The target was a cation transporter.

Target sequence: MRITLEELRASNDLVIDLLEIISLEGQHYMARLTLDGRELLLSDKRGITSLFRSSWEIQDTLATFRVRETQVVHPSAYHEMVGMEPAEIEPMRIRIQREKS

Starting antibody Fv, numbered sequentially along each chain: VH: QVQLVQSGAEVKKPGASVKVSCKASGYTFTDYIMNWMRQAPGQGLEWMGWIIPKYGITTYADKFQGRVTFTLDTSISTAYMELSRLRSDDTAVYYCARAVFIRGQDIIDKWGQGTLVTVSS VL: DVVMTQSPLSLPVTLGQPASISCRSSQSLVFLGGKILLHWYLQKPGQSPQLLIYLASYRFWGVPDRFSGSGSGTDFTLKISRVEAEDVGVYYCMQTIREPDTFGQGTKLEIK

Predicted structure:
Amino acid sequence: MRITLEELRASNDLVIDLLEIISLEGQHYMARLTLDGRELLLSDKRGITSLFRSSWEIQDTLATFRVRETQVVHPSAYHEMVGMEPAEIEPMRIRIQREKS
Amino acid sequence: QVQLVQSGAEVKKPGASVKVSCKASGYTFTDYIMNWMRQAPGQGLEWMGWIIPKYGITTYADKFQGRVTFTLDTSISTAYMELSRLRSDDTAVYYCARAVFIRGQDIIDKWGQGTLVTVSS
Amino acid sequence: DVVMTQSPLSLPVTLGQPASISCRSSQSLVFLGGKILLHWYLQKPGQSPQLLIYLASYRFWGVPDRFSGSGSGTDFTLKISRVEAEDVGVYYCMQTIREPDTFGQGTKLEIK
């Protein structure tokens, strides 16, 4: 499911429970937000997923929001998945400490 | 015309796995989120999760986490759902369903015909 | 999980008469910007579900005008102004405010 920056900015009391910065091929990143128990992809107003060049760009874009936890997520990118069952593949997750206090 | 055509019925023993296919046509496969649902005989609908075809990014309902995997072959516009360690209460009709983006929300507007998976000893 | 409760579970209706189906949620379905994340589906006998109403009150493309949806917060209603033979099936409400997405138990509409 998707959300735009405009929609996020329309709320004064918004708390983002989890920000997932998902690393993609080609040094691109996307943002997934957990908001009130729902996972939402940061997208433009056409519903196209917003792509960023760095984890820092996403954090800057969302700097005005309260975020409880931020993670960098590296989905499995095994090009040769021989011998692995799909359910055995887990994304790598790295928790980011907040720099702003 | 938008169509989602699923693979045929399957009969499995407890402990096996099943992989259901869902071939999309009549639209740009990578532009829309694909959902998976199931319906046990004589019962209501149950949501299993979704996948973003363009990036392969998934969300699974907690009940199925660790047993279900959604995958894709974008070259043939096909989504797959694999459910492992099957048990008798996994007997159901399994549906793929695409969502369109309307009024800022992803809305499920088209369902596949369903695939009966029977798990029996 | 958000519990969706439909009433009645069985709805025998005389052809040409109105029908009304209630759906209640255990939590508010009001999302950012006032959007109500409740949808209605019809599953006709032997068929997969089809979308009728989305966001509580919007009729999906091709759905007859005799169908209407209303409600707010936790209480929602689907109305059929004059039931036709093709309306037979099981009606489900669905919420998408919180994962996992959940459905009501279904309301089986039958012609008397």

All structures and binding outcomes described here were predicted by computation, and none was measured.

The first step made VL Phe31→His in CDR-L1, where the phenylalanine lay against target Leu40. Predicted affinity was far lower, and the starting design remained the template. The variant could not be placed reliably on the target, possibly because a smaller, polar ring was a poor partner for leucine.

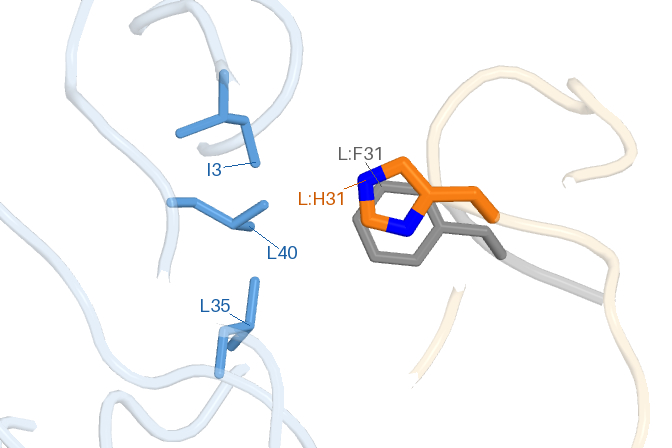
VL Phe31→His near target Ile3, Leu35 and Leu40, with the old side chain gray, the new one orange and target residues blue. Dashes in these pictures mark polar contacts in a single prediction; the text goes by what most predictions agree on, which may be fewer bonds.

Step 2 introduced VH Gly104→Glu in CDR-H3, at a glycine that only grazed target Arg2 and Glu7. The variant ranked higher and became the template. The contacts did not explain the gain: the glutamate sat near the like charge of target Glu7, and VL Thr96 lost its backbone hydrogen bond to target Arg38.

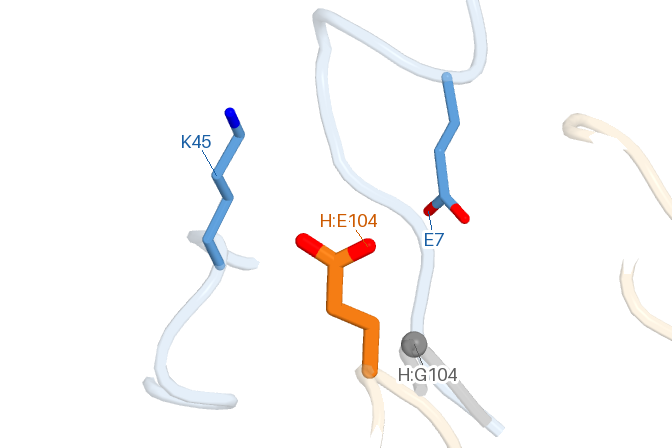
VH Gly104→Glu with target Glu7 and Lys45.

Step 3 combined VH Ile33→Phe in CDR-H1 with VL Ile97→Val and VL Glu99→Asn in CDR-L3. VH Ile33 had brushed target Met1 and Arg2, and VL Ile97 target Arg38. VL Glu99 had a backbone hydrogen bond with target Gly37 and a salt bridge with target Arg38, but lay against the acidic target Glu39.

The predicted effect was positive, and all three were carried forward. VH Phe33 rested on target Arg2 and Leu41, while VH Trp50 gained contact with target Met1 and Arg38. VL Asn99 kept the backbone bond and hydrogen-bonded to target Glu39, which lost its bond to VH Thr59; VL Val97 stayed peripheral. Fuller packing and relief of charge repulsion were both plausible causes, but could not be separated.

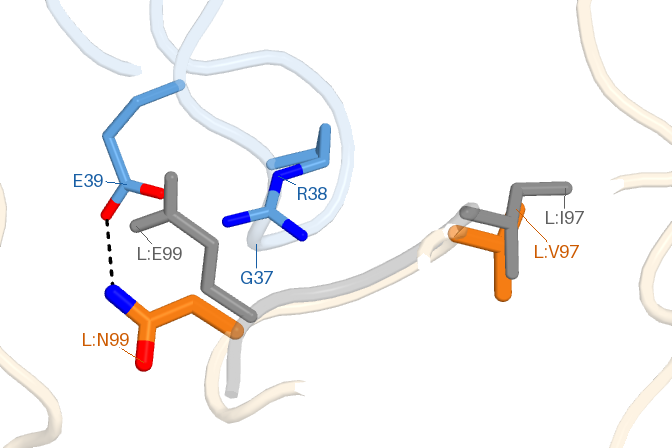
VL Glu99→Asn and Ile97→Val with target Gly37, Arg38 and Glu39.

Next came VH Thr59→Lys, VL Asn99→Asp and VL Asp101→Gln. The CDR-H2 threonine had hydrogen-bonded to target Arg32 and touched target Glu39, the asparagine had bonded to target Gly37 and Glu39, and the aspartate had paired with target Arg38. This set scored far below the template and was dropped. No dependable binding mode emerged. Removing a salt bridge and returning an acid to the vicinity of target Glu39 may both have contributed.

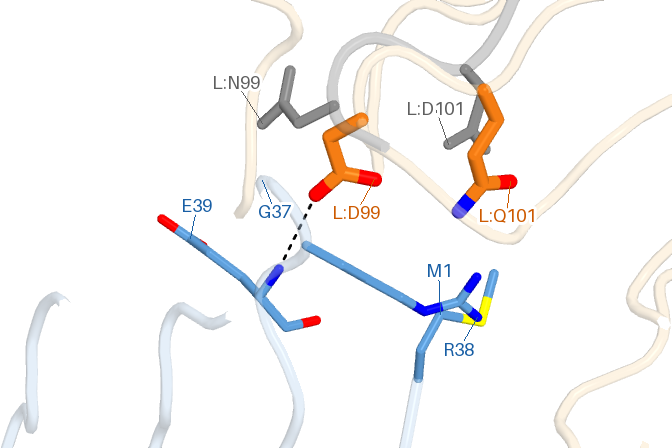
VL Asn99→Asp and Asp101→Gln with target Met1, Gly37, Arg38 and Glu39.

In step 5, VL Asn99→Tyr alone replaced the hydrogen-bonding partner of target Gly37 and Glu39. It was expected to reduce affinity greatly, so asparagine stayed. The modelled complex was too uncertain to interpret, though a bulky ring probably suited this site less well than a compact amide.

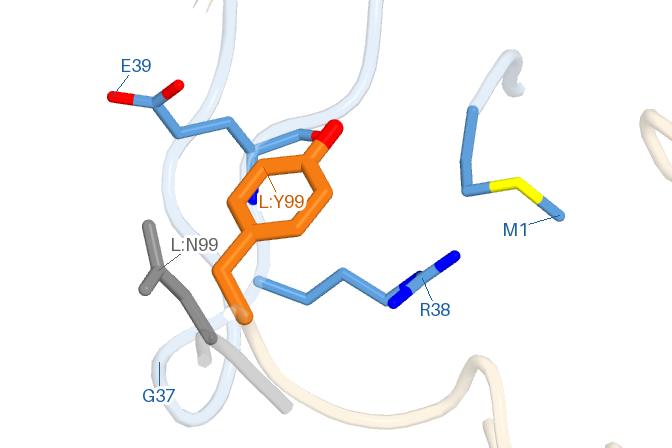
VL Asn99→Tyr beside target Met1, Gly37, Arg38 and Glu39.

Step 6 made VH Ile52→Phe in CDR-H2, where isoleucine contacted target Leu41. Predicted affinity was higher, making this the new template. The ring kept that contact, and its neighbours gained others: the VH Asp31 backbone bonded to target Arg2, VH Phe33 reached target Met1, and VH Ile57 met target Arg32. Although VH Trp50 lost touch with target Arg38, the larger hydrophobic side chain seemed to seat the surrounding loops better.

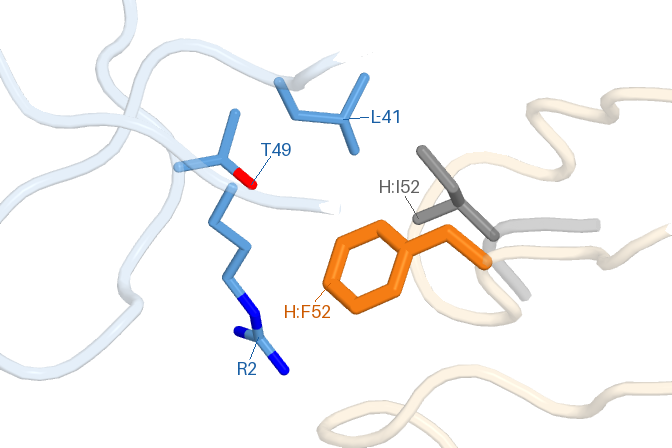
VH Ile52→Phe with target Arg2, Leu41 and Thr49.

VH Arg103→Asp and VL Asn99→His were paired in step 7. The CDR-H3 arginine had no consistent target contact, whereas the asparagine bonded to target Gly37 and Glu39. The pair ranked lower and was not kept. VH Asp103 also found no partner. Histidine retained the backbone bond and lay against target Arg38 and Glu39, but the hydrogen bond to the latter passed to VH Thr59. Target Arg38 lost its links to the VL Arg98 backbone and VL Asp101, suggesting a disturbed CDR-L3, although neither substitution was isolated.

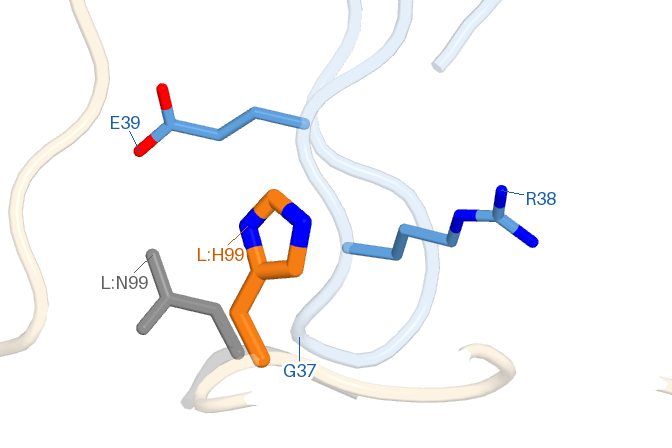
VL Asn99→His with target Gly37, Arg38 and Glu39.

Step 8, VH Phe52→Leu, exchanged the ring resting on target Leu41 for a branched side chain. The predicted effect was negative, and phenylalanine was retained. Leucine only skimmed target Arg2, Leu41 and Thr49. The backbone bonds from VH Asp31 to target Arg2 and from VL Arg98 to target Arg38 disappeared, as did the contact of VH Ile57 with target Arg32. With both isoleucine and leucine trailing phenylalanine, the site appeared to reward a ring's size and shape beyond simple hydrophobicity.

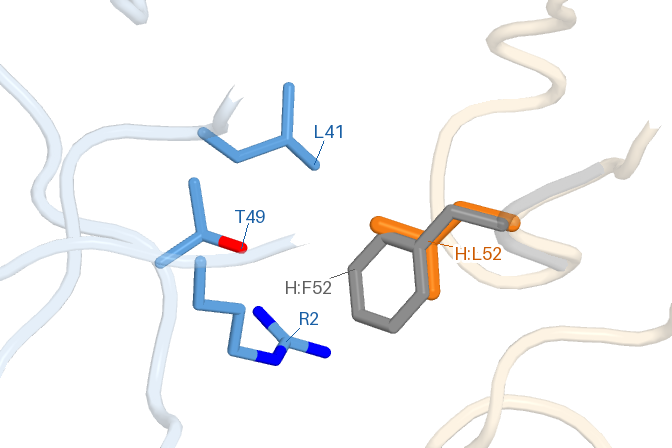
VH Phe52→Leu near target Arg2, Leu41 and Thr49.

VH Thr59→Asn followed, at the residue that bonded to target Arg32 and leaned on target Glu39. It scored below the template and was set aside. Asparagine still touched target Glu39 but made no bond to target Arg32. Nearby, VL Asn99 shifted from target Glu39 toward target Gly37 and Arg38, and VL Arg98 lost its backbone bond to target Arg38. Threonine may therefore have helped organize a polar network spanning both antibody chains.

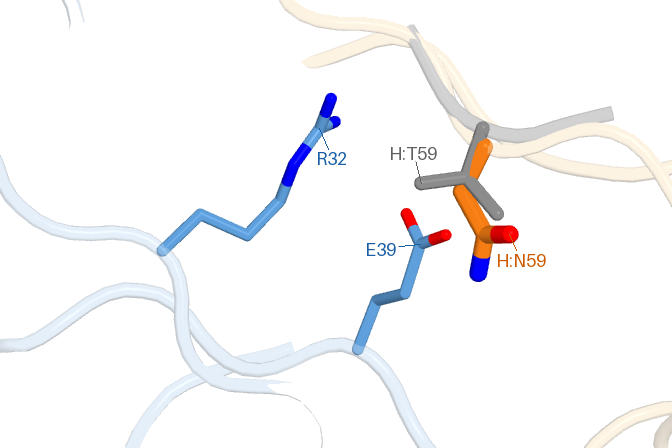
VH Thr59→Asn with target Arg32 and Glu39.

Step 10 made VL Leu32→Thr in CDR-L1, where leucine sat against target Leu14. The variant ranked far lower, leaving the template unchanged. It had no reliable docked arrangement; the shorter, more polar threonine presumably could not maintain the hydrophobic contact.

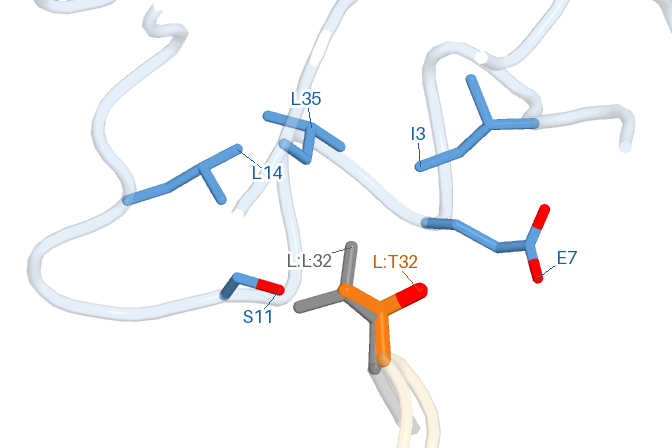
VL Leu32→Thr overlaid on the template's pose, with target Ile3, Glu7, Ser11, Leu14 and Leu35.

Step 11 joined VH Phe52→Leu to VL Asn99→Phe, altering the ring on target Leu41 and the partner of target Gly37 and Glu39. Predicted affinity was much lower, and neither was adopted. Leucine again made only glancing contacts. VL Phe99 kept the backbone bond and touched target Arg38 and Glu39, but its side chain could not hydrogen-bond. Because the leucine alone had cost less on this template, the ring at VL 99 probably added to the penalty.

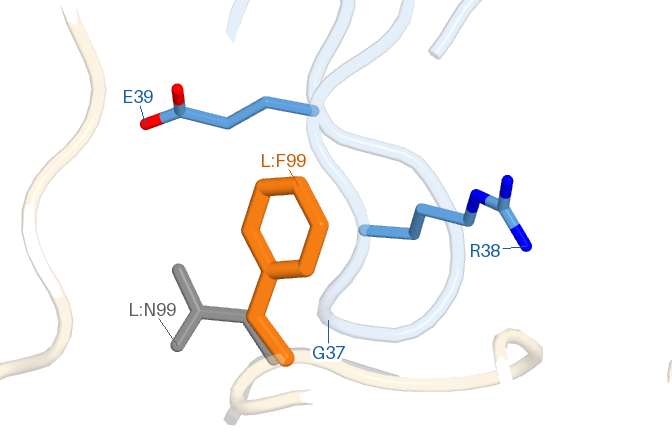
VL Asn99→Phe with target Gly37, Arg38 and Glu39.

In step 12, VH Trp50→Arg, Phe52→Gly and Asp106→Pro were made together. The tryptophan had lightly touched target Met1, Arg32, Arg38, Glu39 and Leu41, and the phenylalanine had covered target Leu41. The CDR-H3 aspartate had contacted target Met1 and formed a salt bridge with target Arg2. The predicted effect was strongly negative, and the set was discarded. No trustworthy complex was obtained. Losing two rings and a charge pair could account for this, as could altered loop shapes from glycine and proline.

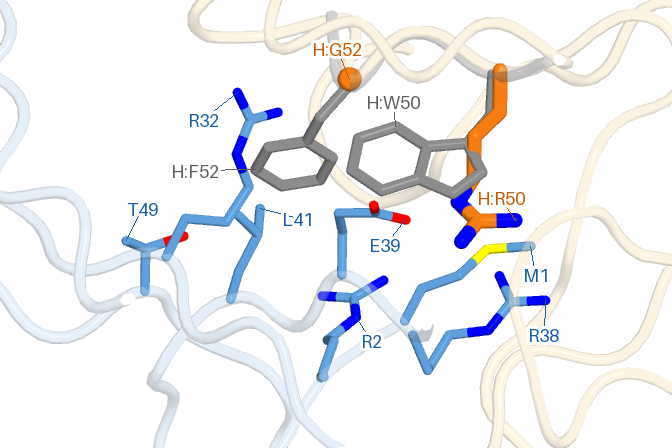
VH Trp50→Arg and Phe52→Gly overlaid on the template's pose, with target Met1, Arg2, Arg32, Arg38, Glu39 and Leu41.

Step 13 brought VH Phe101→Tyr and VH Gln105→Glu into CDR-H3. The phenylalanine had lain against target Arg2, Arg46 and Gly47, while the glutamine scarcely reached target Glu7. Together they were expected to enhance affinity, and both entered the template. Tyrosine preserved the ring contacts and added a hydrogen bond to the backbone of target Lys45, and glutamate formed a salt bridge with target Arg38. VH Trp50 also met target Leu41 and VH Ala99 met target Met1, though VL Arg98 lost its backbone bond to target Arg38. Either new polar interaction, or both, could have driven the gain.

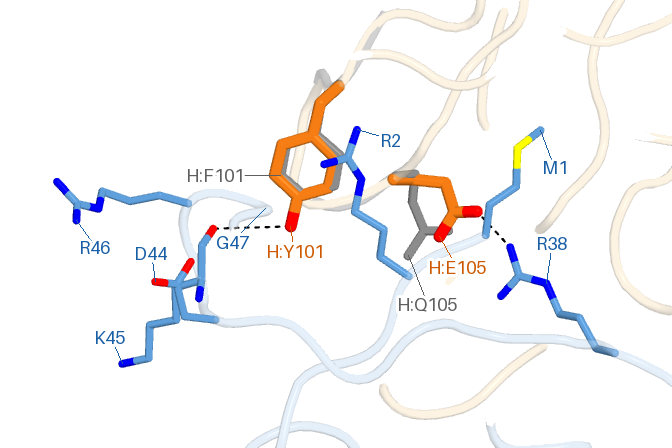
VH Phe101→Tyr and Gln105→Glu with target Arg2, Arg38, Lys45, Arg46 and Gly47.

Step 14 combined VH Thr59→Asp, VL Phe31→Tyr and VL Leu37→Gln. The threonine had engaged target Arg32 and Glu39, the phenylalanine target Ile3, Arg38 and Leu40, and the leucine target Arg38. The variant scored far below the template and went no further. Aspartate lost the bond to target Arg32 and put a negative charge beside target Glu39. Tyrosine kept only target Arg38, which glutamine hardly reached, and VH Asp106 lost its bond to the backbone of target Arg2. Charge repulsion and poorer hydrophobic packing were both likely contributors.

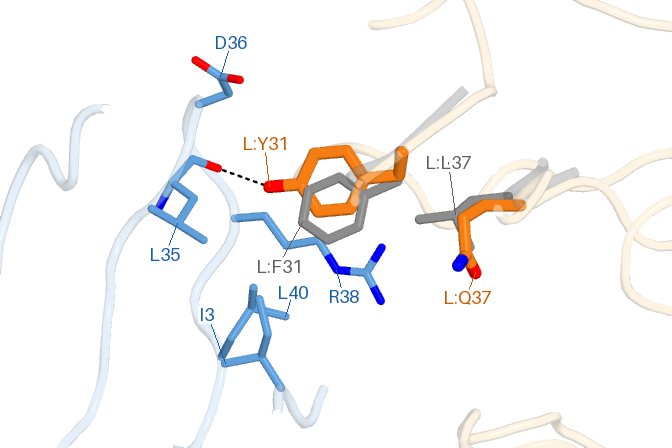
VL Phe31→Tyr and Leu37→Gln with target Ile3, Leu35, Asp36, Arg38 and Leu40.

VL Asn99→Tyr was repeated in step 15 on the updated template, where asparagine still bonded to target Gly37 and Glu39. It ranked lower and was rejected, although the drop was smaller than in step 5. Tyrosine kept the bond to target Gly37, lay along target Arg38 and Glu39, and bonded to the latter's backbone. However, VH Thr59 switched its hydrogen bond from target Arg32 to target Glu39, which lost contact with VH Trp50. The ring apparently fitted at its neighbours' expense.

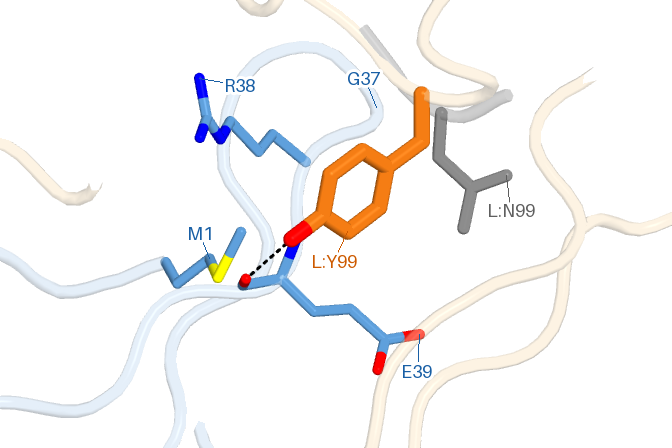
VL Asn99→Tyr with target Met1, Gly37, Arg38 and Glu39.

Step 16, VH Ile57→Val, shortened a CDR-H2 side chain that touched target Ile22, Met30 and Arg32. Predicted affinity was essentially unchanged, and the template kept isoleucine. Valine reached the same residues, suggesting that the extra carbon mattered little.

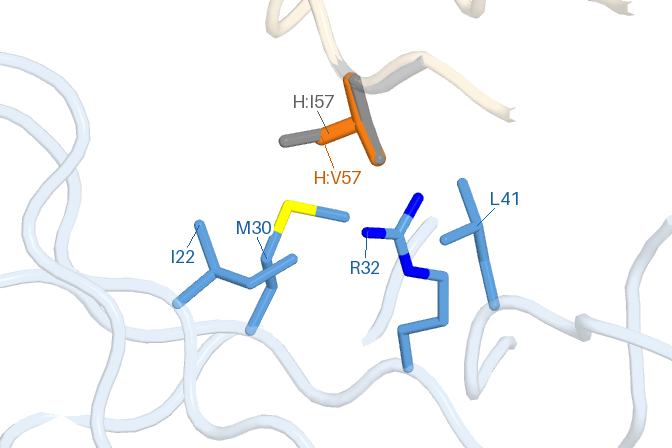
VH Ile57→Val near target Ile22, Met30, Arg32 and Leu41.

VL Gly33→Leu then added a side chain at a CDR-L1 position with no persistent target contact. The variant scored about level with the template and was not taken up. Leucine reached target Glu7 and Ala10, but this contact was perhaps too peripheral to help.

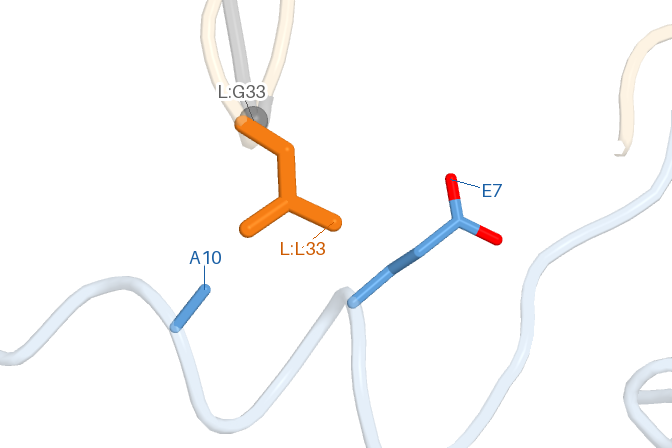
VL Gly33→Leu with target Glu7 and Ala10.

Step 18, VH Arg103→Glu, reversed the charge of a residue with no stable partner on the target. The predicted effect was neutral, so arginine stayed. Glutamate likewise made no lasting contact. This tolerance of an acid pointed to VL His99 as the likelier cause of the loss in step 7.

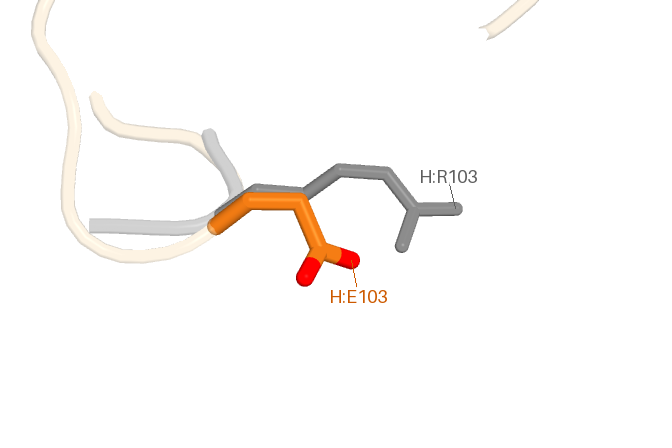
VH Arg103→Glu, with no target residue close enough to be drawn.

The best design was the template from step 13, whose predicted affinity was far higher than that of the starting Fv. It carried VH Ile33→Phe, Ile52→Phe, Phe101→Tyr, Gly104→Glu and Gln105→Glu, together with VL Ile97→Val and Glu99→Asn.

Final sequence: VH: QVQLVQSGAEVKKPGASVKVSCKASGYTFTDYFMNWMRQAPGQGLEWMGWIFPKYGITTYADKFQGRVTFTLDTSISTAYMELSRLRSDDTAVYYCARAVYIREEDIIDKWGQGTLVTVSS VL: DVVMTQSPLSLPVTLGQPASISCRSSQSLVFLGGKILLHWYLQKPGQSPQLLIYLASYRFWGVPDRFSGSGSGTDFTLKISRVEAEDVGVYYCMQTVRNPDTFGQGTKLEIK

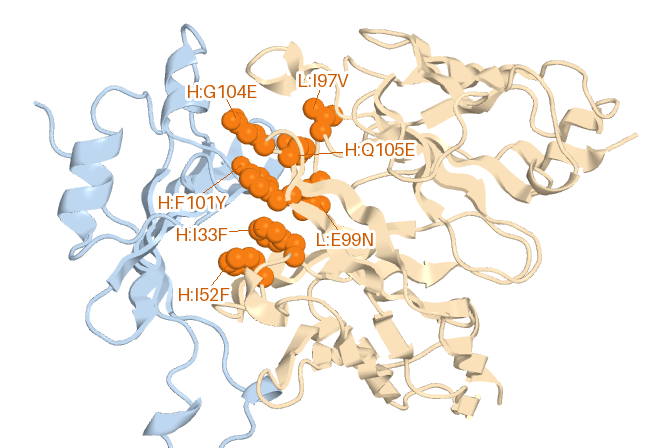
The final complex, with the target pale blue, the binder pale orange and side chains that differ from the start as orange spheres.

Against this target, the predictions favored aromatic side chains at VH 33, 50 and 52 over target Met1, Arg2 and Leu41, with the clearest evidence for VH Phe52. They also favored nonpolar VL Phe31 and Leu32 against target Ile3, Leu14 and Leu40. VH Tyr55, never varied, covered target Leu24, Met30 and Thr49, while either isoleucine or valine served at VH 57.

Among polar contacts, the favored arrangement placed acids at VH 106 and 105 opposite target Arg2 and Arg38, respectively, and VH Tyr101 within bonding reach of the target Lys45 backbone, although the substitutions at VH 101 and 105 were only tested together. Target Arg32 and Glu39 were best served by compact, neutral hydrogen-bonding residues, VH Thr59 and VL Asn99. VH 103 and VL 33 tolerated change without benefit. The predictions argued against more polar residues at VL 31 and 32, smaller side chains at VH 52, rings at VL 99 and, on the evidence of combined substitutions, acids beside target Glu39.